# An antibody Fv against a putative 4-carboxymuconolactone decarboxylase

The binder covered a largely helical surface of a putative 4-carboxymuconolactone decarboxylase from Bacillales: a helix near the N terminus, the loop after it, and parts of neighbouring helices. All structures and outcomes here were computed, and none was checked by experiment.

Target sequence: MQIHDDTYNKGMEILKKIDSEHYQSIVDSFKDTVAPDLGQLAVEFNYGQIFSRPGLDLKSRLLATVAGLTAMGNTQQLRFYINGALNLGWTEEEIVECMMQMLIYAGFPVALNSILTVAAEVFAERKTKSNKGGSE

Starting Fv: VH: EVQLVQSGAEVKKPGESLKISCKGSGYKFTKYNIGWVRQMPGKGLEWMGIIWHGDSDTRYSPSFQGQVTISADKSITTAYLQWSSLKASDTAMYYCARTLLEGGAALAYWGQGTLVTVSS VL: DIVMTQTPLSSPVTLGQPASISCRSSQSLVGFFFGNVLSWLQQRPGQPPRLLIYKASDRFSGVPDRFSGSGAGTDFTLKISRVEAEDVGVYYCMQLVEKPHTFGGGTKVEIK

Co-folded model of the target and the binder:
Amino acid sequence: MQIHDDTYNKGMEILKKIDSEHYQSIVDSFKDTVAPDLGQLAVEFNYGQIFSRPGLDLKSRLLATVAGLTAMGNTQQLRFYINGALNLGWTEEEIVECMMQMLIYAGFPVALNSILTVAAEVFAERKTKSNKGGSE
Amino acid sequence: EVQLVQSGAEVKKPGESLKISCKGSGYKFTKYNIGWVRQMPGKGLEWMGIIWHGDSDTRYSPSFQGQVTISADKSITTAYLQWSSLKASDTAMYYCARTLLEGGAALAYWGQGTLVTVSS
Amino acid sequence: DIVMTQTPLSSPVTLGQPASISCRSSQSLVGFFFGNVLSWLQQRPGQPPRLLIYKASDRFSGVPDRFSGSGAGTDFTLKISRVEAEDVGVYYCMQLVEKPHTFGGGTKVEIK
């Protein structure tokens, strides 16, 4: 049985704002790994303590995260945060501009791969859902 | 060798209770989780839910929420699927499967199945 | 819930000929930790399901190389290059991206 405190609950509310549709499934998925406690740690620290800080709004924090992951070449989690940035109101063009900025620091191969694979795939997927007239 | 051994076939009447079991061996039971899958006669596979043995939490498919209870006894390395009041529509084969998302793989080990027949 | 659509429903195949099974999902199956969290299961008559392919294209240990998976995003294919008598059974795709996990409707492979 998990014991959850205010930091965890705050983290879950932040995560829900980032992805209201899949947030619980993501948290549950940590429990499916070889390190099941990582989910609680991620919710408490990442979302409950860092993403929730008042000095920068959540929308801006998502763009900063996309930049950081692009520069690191972390394509797996990048997908989640590009979706999150779109959910919070960034446009596809703005997200691409952010990722283009990272060419300066990460070099072409890493950042270019992120743009041409991950971002392009996310944008295409969302157009398919939008064409079905989907909300929610 | 990893094995999941399920309890034997059951013939029941509507309204009766039932608890079927899935005993794991050949691995550390508390490091893995057990999922349950239903297969109605002549039909496909349906995911029912999971128990996470680390924290004893459960998650159910919406179709099965409130219809069954998933539980486990770590001391005898056994997971359970339980009905408080069976219906004829519960007639099916029930499988347990070990689940841990290792490198993207899950459900590599399955029990042999427990046939549950509910008829008046 | 992610809807998984399999085609065909039945695939009668001459022994030694190829078979191809399609699976389409209502949403992308690229997961948080791994890409394309899509598995293929085989269920021989009277047996429990058996894992063949995971992550769309990776063969599970002990699975013959005549089985191959391909695809990404929402469109996936399982191919059997040369069907053998032991390949008779029902094949299911399954998404593991989110809960509830969901299966395709199944494809029966049989020798004609």

Numbering runs sequentially along each chain. Binder residues are marked VH or VL, and unmarked residues belong to the target. Each variant was made from, and compared with, the best design so far, called the baseline.

## CDR-H2 and the CDR-L1 loop

The first variant was VH R59Y + VL F34N. VH Arg59 lay against target Gln24 and formed a salt bridge with Asp28, while the VL Phe34 backbone hydrogen-bonded to Gln76. When the binder took on both edits, its predicted engagement was impaired. It could not be placed reliably on the target. Losing the salt bridge may have mattered, but the two edits were not separated.

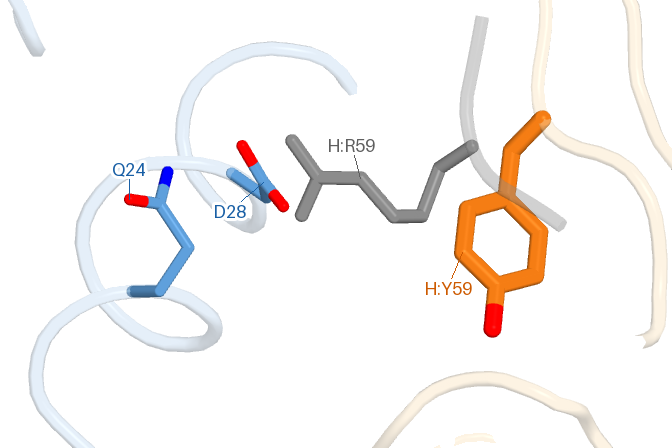
VH R59Y near Gln24 and Asp28, with the old side chain gray, the new one orange and target residues blue. Dashes in these pictures mark polar contacts in a single prediction; a bond that most other predictions lack is treated as absent in the text.

VL F34V changed only the residue whose backbone bonded to Gln76. When it came to this edit, modelled binding stayed about where it was, and the baseline was kept. Valine made the same bond, suggesting that the main chain did the work here and the aromatic ring was dispensable.

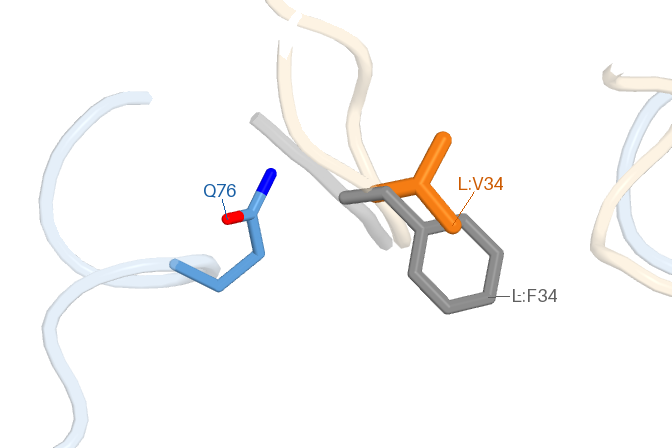
VL F34V beside target Gln76.

VL F32M replaced a ring nestled among Ile26, Phe30, Gln77 and Phe80. With methionine present, the binder's hold was predicted to loosen. No dependable arrangement of the complex emerged. Methionine is hydrophobic, but its flexible chain was probably a poor substitute for a flat ring in this aromatic pocket.

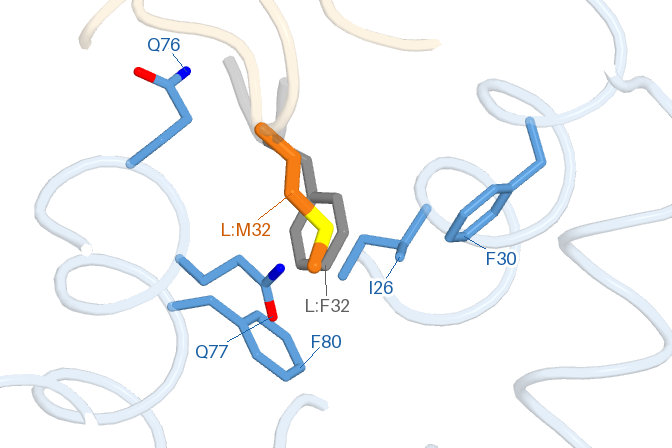
VL F32M among target Ile26, Phe30, Gln77 and Phe80.

VL F32R put a positively charged side chain in place of the same ring. Our model estimated that it diminished binding. The new contacts could not be assigned with confidence, though burying a charge among Ile26, Phe30 and Phe80 would plausibly be costly.

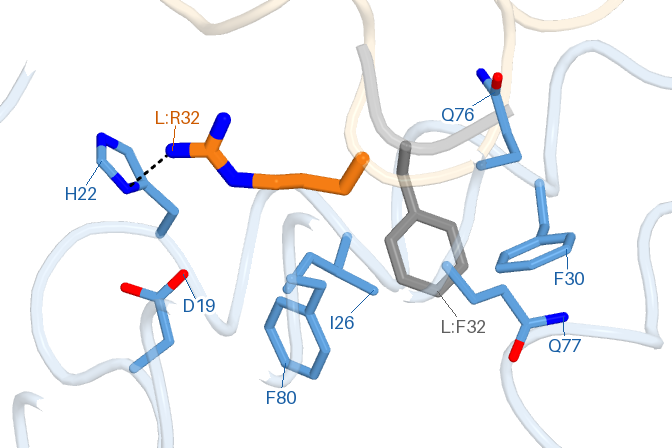
VL F32R with target Ile26, Phe30, Gln77 and Phe80.

VH D55Q + VL G31S altered both chains. VH Asp55 touched Gln2 and paired with the charge of Lys31, and the VL Gly31 backbone bonded to Gln76. Once the binder took on this pair, its expected engagement was impaired. Its position became uncertain. Either the missing charge or the loss of glycine's backbone freedom could have been responsible.

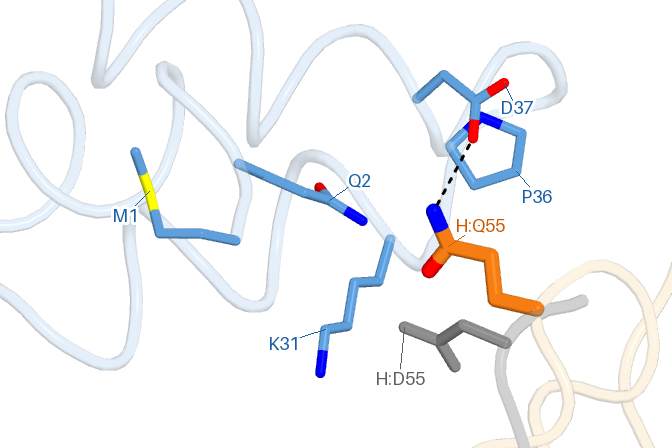
VH D55Q near target Gln2, Lys31, Pro36 and Asp37.

VL V30W enlarged a side chain that rested against Arg79. As for binding, the prediction stayed roughly level, and the edit was not kept. Tryptophan leaned on Arg79 as valine had, so the position seemed to have room for bulk without rewarding it.

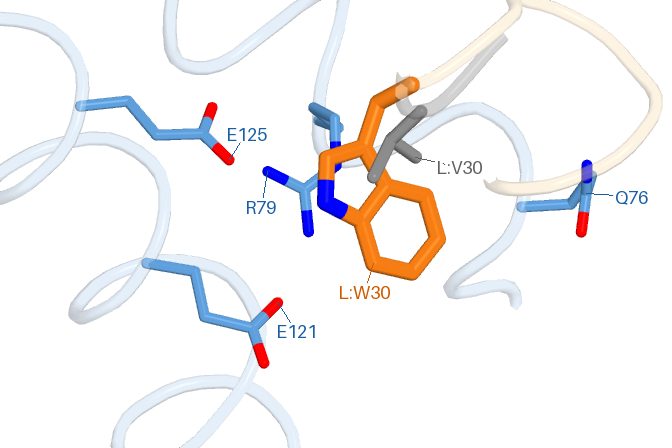
VL V30W with target Gln76, Arg79, Glu121 and Glu125.

VL F32Y + VL E98H changed the pocket ring together with a glutamate that hydrogen-bonded to His22. With both present, the computed hold was about the same, and the baseline stood. VL Tyr32 still packed against Ile26, Phe30 and Phe80, reached Tyr47, and hydrogen-bonded to Tyr47 and Gln77. VL His98 lay on His22 and bonded to Ser25. Elsewhere, Asp32 gained bonds to the backbones of VH Glu102 and VH Gly103 but lost its bond to VH Trp52, and VL Gly31 lost its bond to Gln76. Keeping a ring probably satisfied the pocket, while the other changes may have cancelled out.

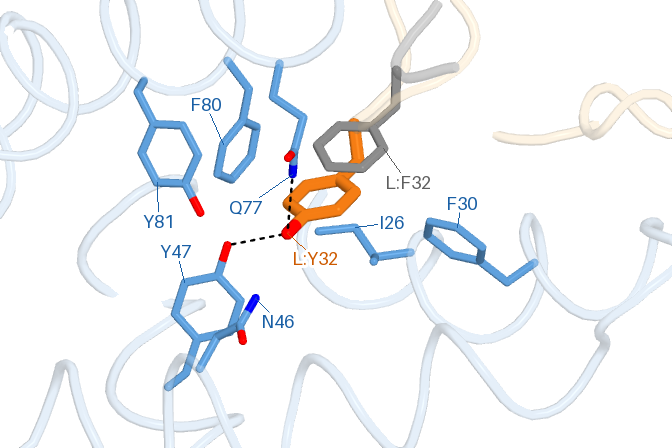
VL F32Y among target Ile26, Phe30, Tyr47, Gln77 and Phe80.

## The polar rim near Asp37 and His22

VH S56R lengthened a residue that had no persistent contact with the target. Our model estimated that binding was essentially unchanged, so serine stayed. The arginine formed a salt bridge with Asp37, and VH His53 now met Pro36 and bonded to the Lys31 backbone. However, VH Asp55 lost its salt bridge to Lys31, so one charge pair seemed to have been traded for another.

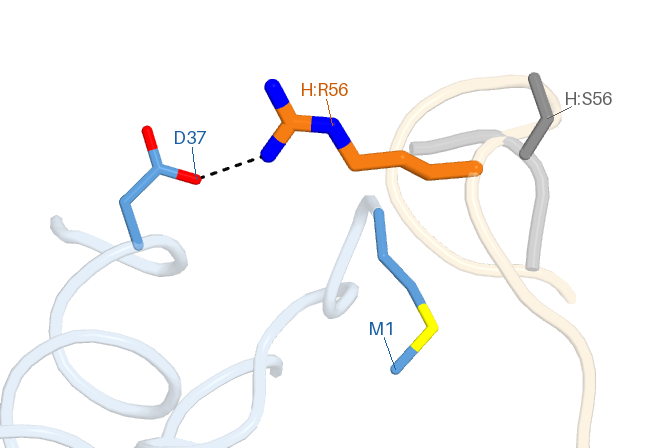
VH S56R near target Met1 and Asp37.

VL E98S shortened the side chain that bonded to His22. When the binder took on this edit, its predicted engagement suffered. No trustworthy placement was found. Glutamate and histidine had both reached His22, and serine may have been too short to do so.

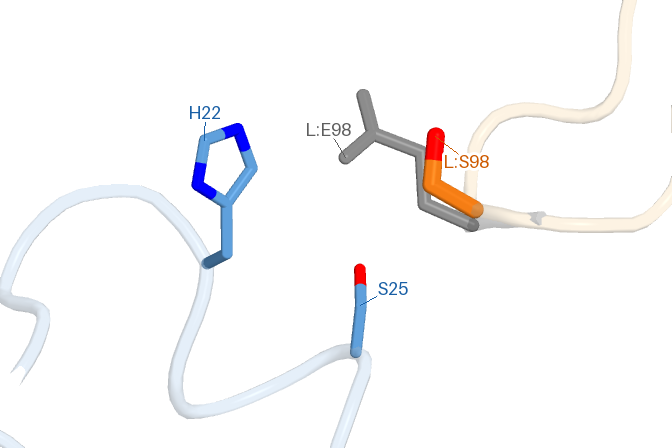
VL E98S with target His22 and Ser25.

In VH D57A + VL Q27Y, the original aspartate formed a salt bridge with Lys31, while the glutamine only grazed His22, Glu125 and Lys129. For this pair, modelled binding remained about where it was, and neither edit was carried forward. VH Ala57 scarcely reached Lys31, whereas VL Tyr27 settled against His22 and Lys129. Either the salt bridge was dispensable or the new packing made up for it.

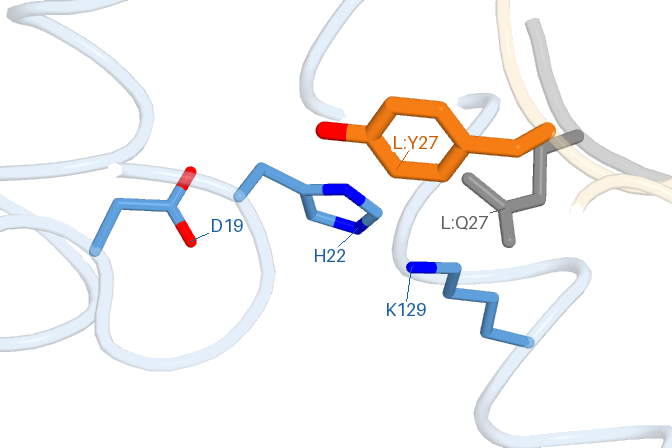
VL Q27Y near target Asp19, His22 and Lys129.

## The helix end, from Ser29 to Thr33

VL F33L replaced a ring lying across Ser29, Phe30 and Thr33. With leucine present, the binder's hold was predicted to tighten, and this variant became the baseline. Leucine kept Ser29 and Phe30 but no longer packed against Thr33. The contacts alone did not explain the gain, although a smaller hydrophobic group may have fitted the helix more easily.

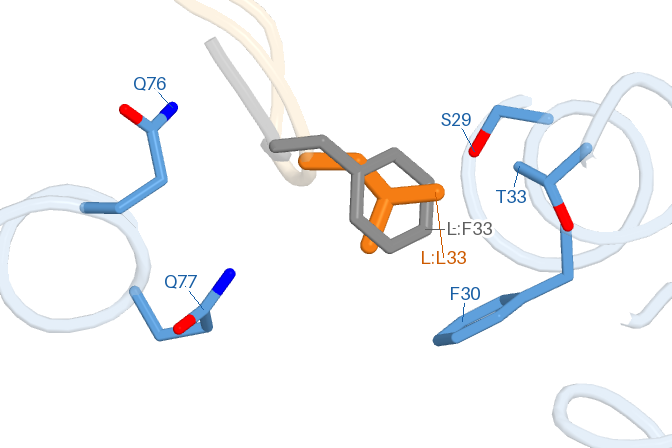
VL F33L beside target Ser29, Phe30 and Thr33.

VH D57W + VL L33H changed that leucine along with an aspartate paired with Lys31. Our model estimated that the combination greatly diminished binding. The binder had no reliable position on the target. A polar histidine may have suited Phe30 poorly, or tryptophan may have crowded a site where alanine had been tolerated, but the effects could not be told apart.

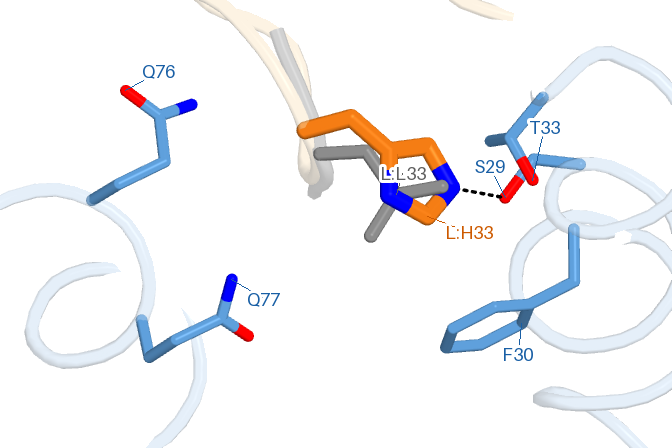
VL L33H beside target Ser29, Phe30 and Thr33.

VH A105G removed a methyl group from a CDR-H3 residue with no lasting target contact. When the binder took on this edit, its predicted engagement was enhanced, and the edit joined VL F33L in the baseline. Glycine only brushed Asp32, and VH Leu101 stopped packing against that residue. Direct contacts offered little explanation, so the benefit may have come from letting the loop settle differently.

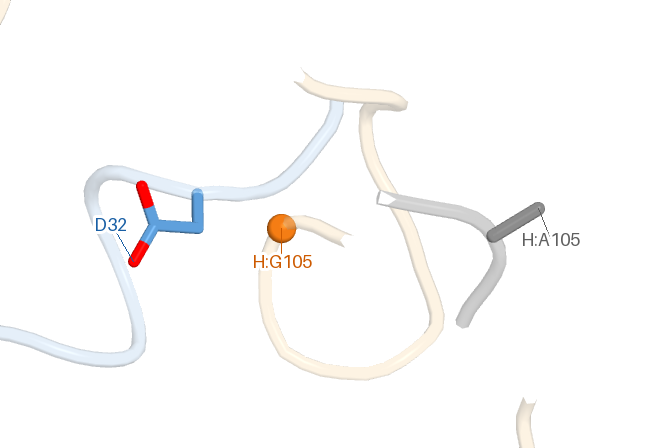
VH A105G near target Asp32, with the old binder laid onto the new pose.

## The His22 flank and the surface around Lys31

VL Q27T shortened a glutamine that, in the current baseline, hydrogen-bonded to His22. When it came to this edit, computed binding hardly moved, and glutamine was retained. Threonine made no consistent contact, which suggested that this peripheral bond contributed little.

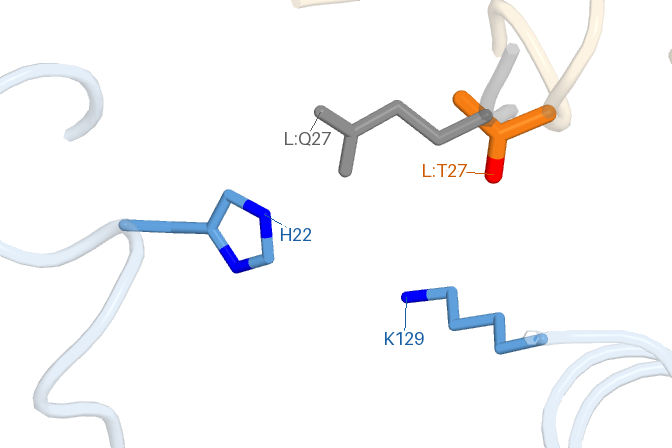
VL Q27T with target His22 and Lys129.

VH G54W + VL K99I replaced a glycine with no regular target contact and a lysine that formed a salt bridge with Asp32 and a backbone bond to Ser25. With both edits present, the modelled hold tightened, and both entered the baseline. VH Trp54 spread over Lys31, Pro36, Asp37 and Gln40, and VH Asp55 gained packing against Lys31. VL Ile99 kept the backbone bond without the salt bridge. The surface covered by tryptophan was a plausible source of the gain, though neither edit was tested alone.

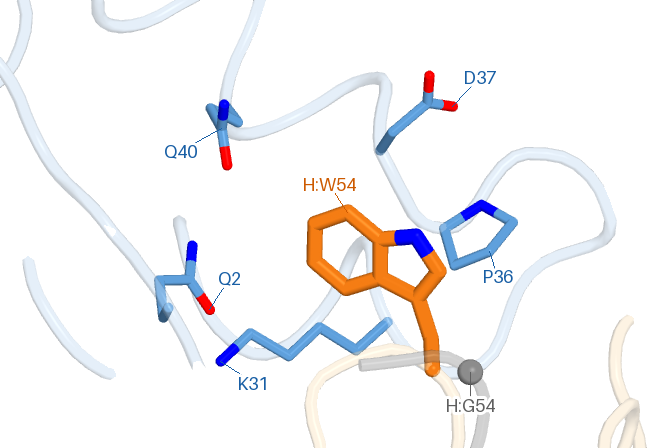
VH G54W with target Lys31, Pro36, Asp37 and Gln40.

VH N33Y enlarged a CDR-H1 asparagine that hydrogen-bonded to Asp32 and the Lys31 backbone. Our model estimated that it sharply diminished binding. Tyrosine kept the bond to Lys31 and packed against both residues, but lost the bond to Asp32. VH Glu102 gained contacts with Asp32 and Thr33, while VH Asp57 came close to the like charge of Asp28. The packing of VH Asp55 on Lys31 and the bond from VL Ile99 to Ser25 both disappeared. The larger ring probably pushed a closely fitted polar network out of register.

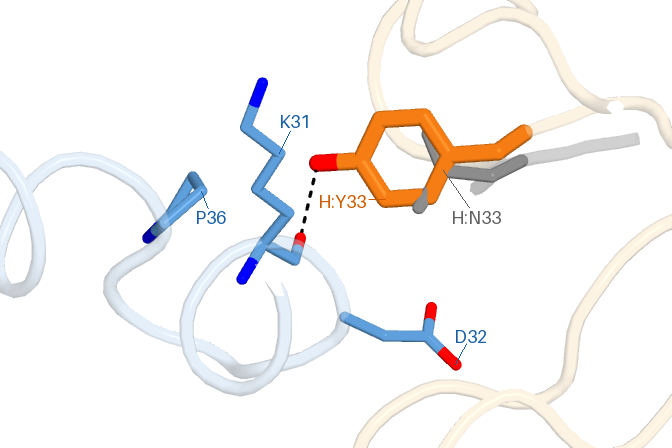
VH N33Y near target Lys31, Asp32 and Pro36.

VL I99S placed a small polar side chain on the residue whose backbone bonded to Ser25. When the binder took on serine, its expected engagement was preserved, and the baseline kept isoleucine. The backbone bond persisted, VH Asn33 gained packing against Asp32, and VL Glu98 approached the like charge of Glu21. Lysine, isoleucine and serine had all supported the Ser25 bond, so it seemed to need no particular side chain.

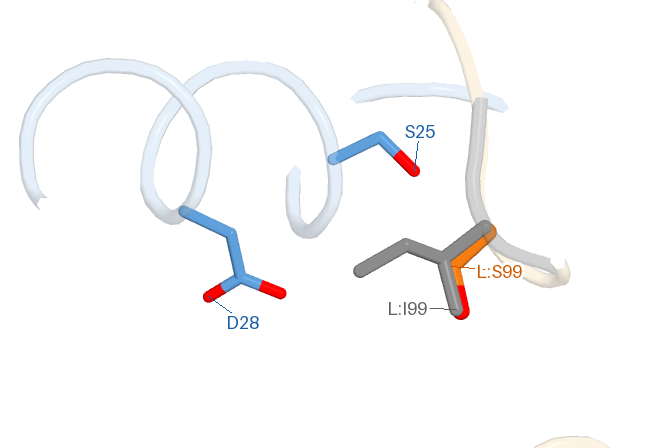
VL I99S with target Ser25 and Asp28.

## The whole interface

The best design carried VH G54W + VH A105G + VL F33L + VL K99I. Its predicted binding ranked far above that of the start, and the modelled interface was of moderate confidence.

Best Fv: VH: EVQLVQSGAEVKKPGESLKISCKGSGYKFTKYNIGWVRQMPGKGLEWMGIIWHWDSDTRYSPSFQGQVTISADKSITTAYLQWSSLKASDTAMYYCARTLLEGGGALAYWGQGTLVTVSS VL: DIVMTQTPLSSPVTLGQPASISCRSSQSLVGFLFGNVLSWLQQRPGQPPRLLIYKASDRFSGVPDRFSGSGAGTDFTLKISRVEAEDVGVYYCMQLVEIPHTFGGGTKVEIK

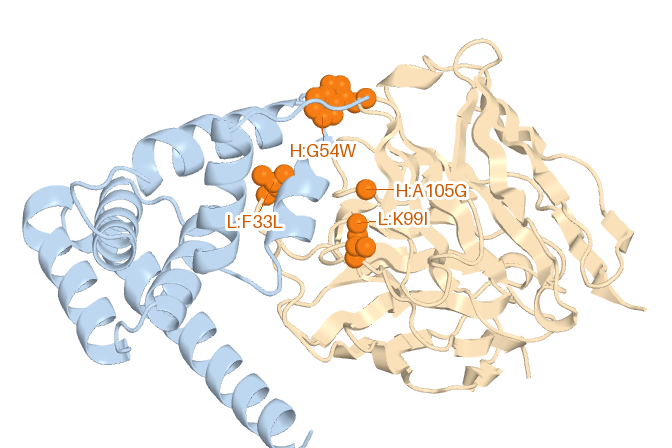
The final complex, with the target pale blue, the binder pale orange and side chains that differ from the start as orange spheres.

On VL, the predictions favored an aromatic ring at position 32, in the pocket formed by target Ile26, Phe30, Gln77 and Phe80. Beside it, they preferred leucine to phenylalanine at VL 33, and at VL 98 they favored a polar side chain long enough to reach His22. VL 34 and VL 99 bonded through their backbones and, like VL 27 and VL 30, tolerated some variety.

On VH, the predictions favored a compact hydrogen-bonding asparagine at position 33, facing Lys31 and Asp32, and glycine at VH 105. Tryptophan at VH 54, covering the patch around Pro36, was favored in combination with VL K99I. The best design also kept VH Trp52, VH Thr99 and VH Leu101 around Asp32, aspartates at VH 55 and VH 57 against Lys31, and VH Arg59 against Asp28.

The predictions argued against methionine or arginine at VL 32, serine at VL 98 and, most strongly among single edits, tyrosine at VH 33. The pairs VH R59Y + VL F34N, VH D55Q + VL G31S and especially VH D57W + VL L33H were also disfavored, with the responsible edit unresolved in each.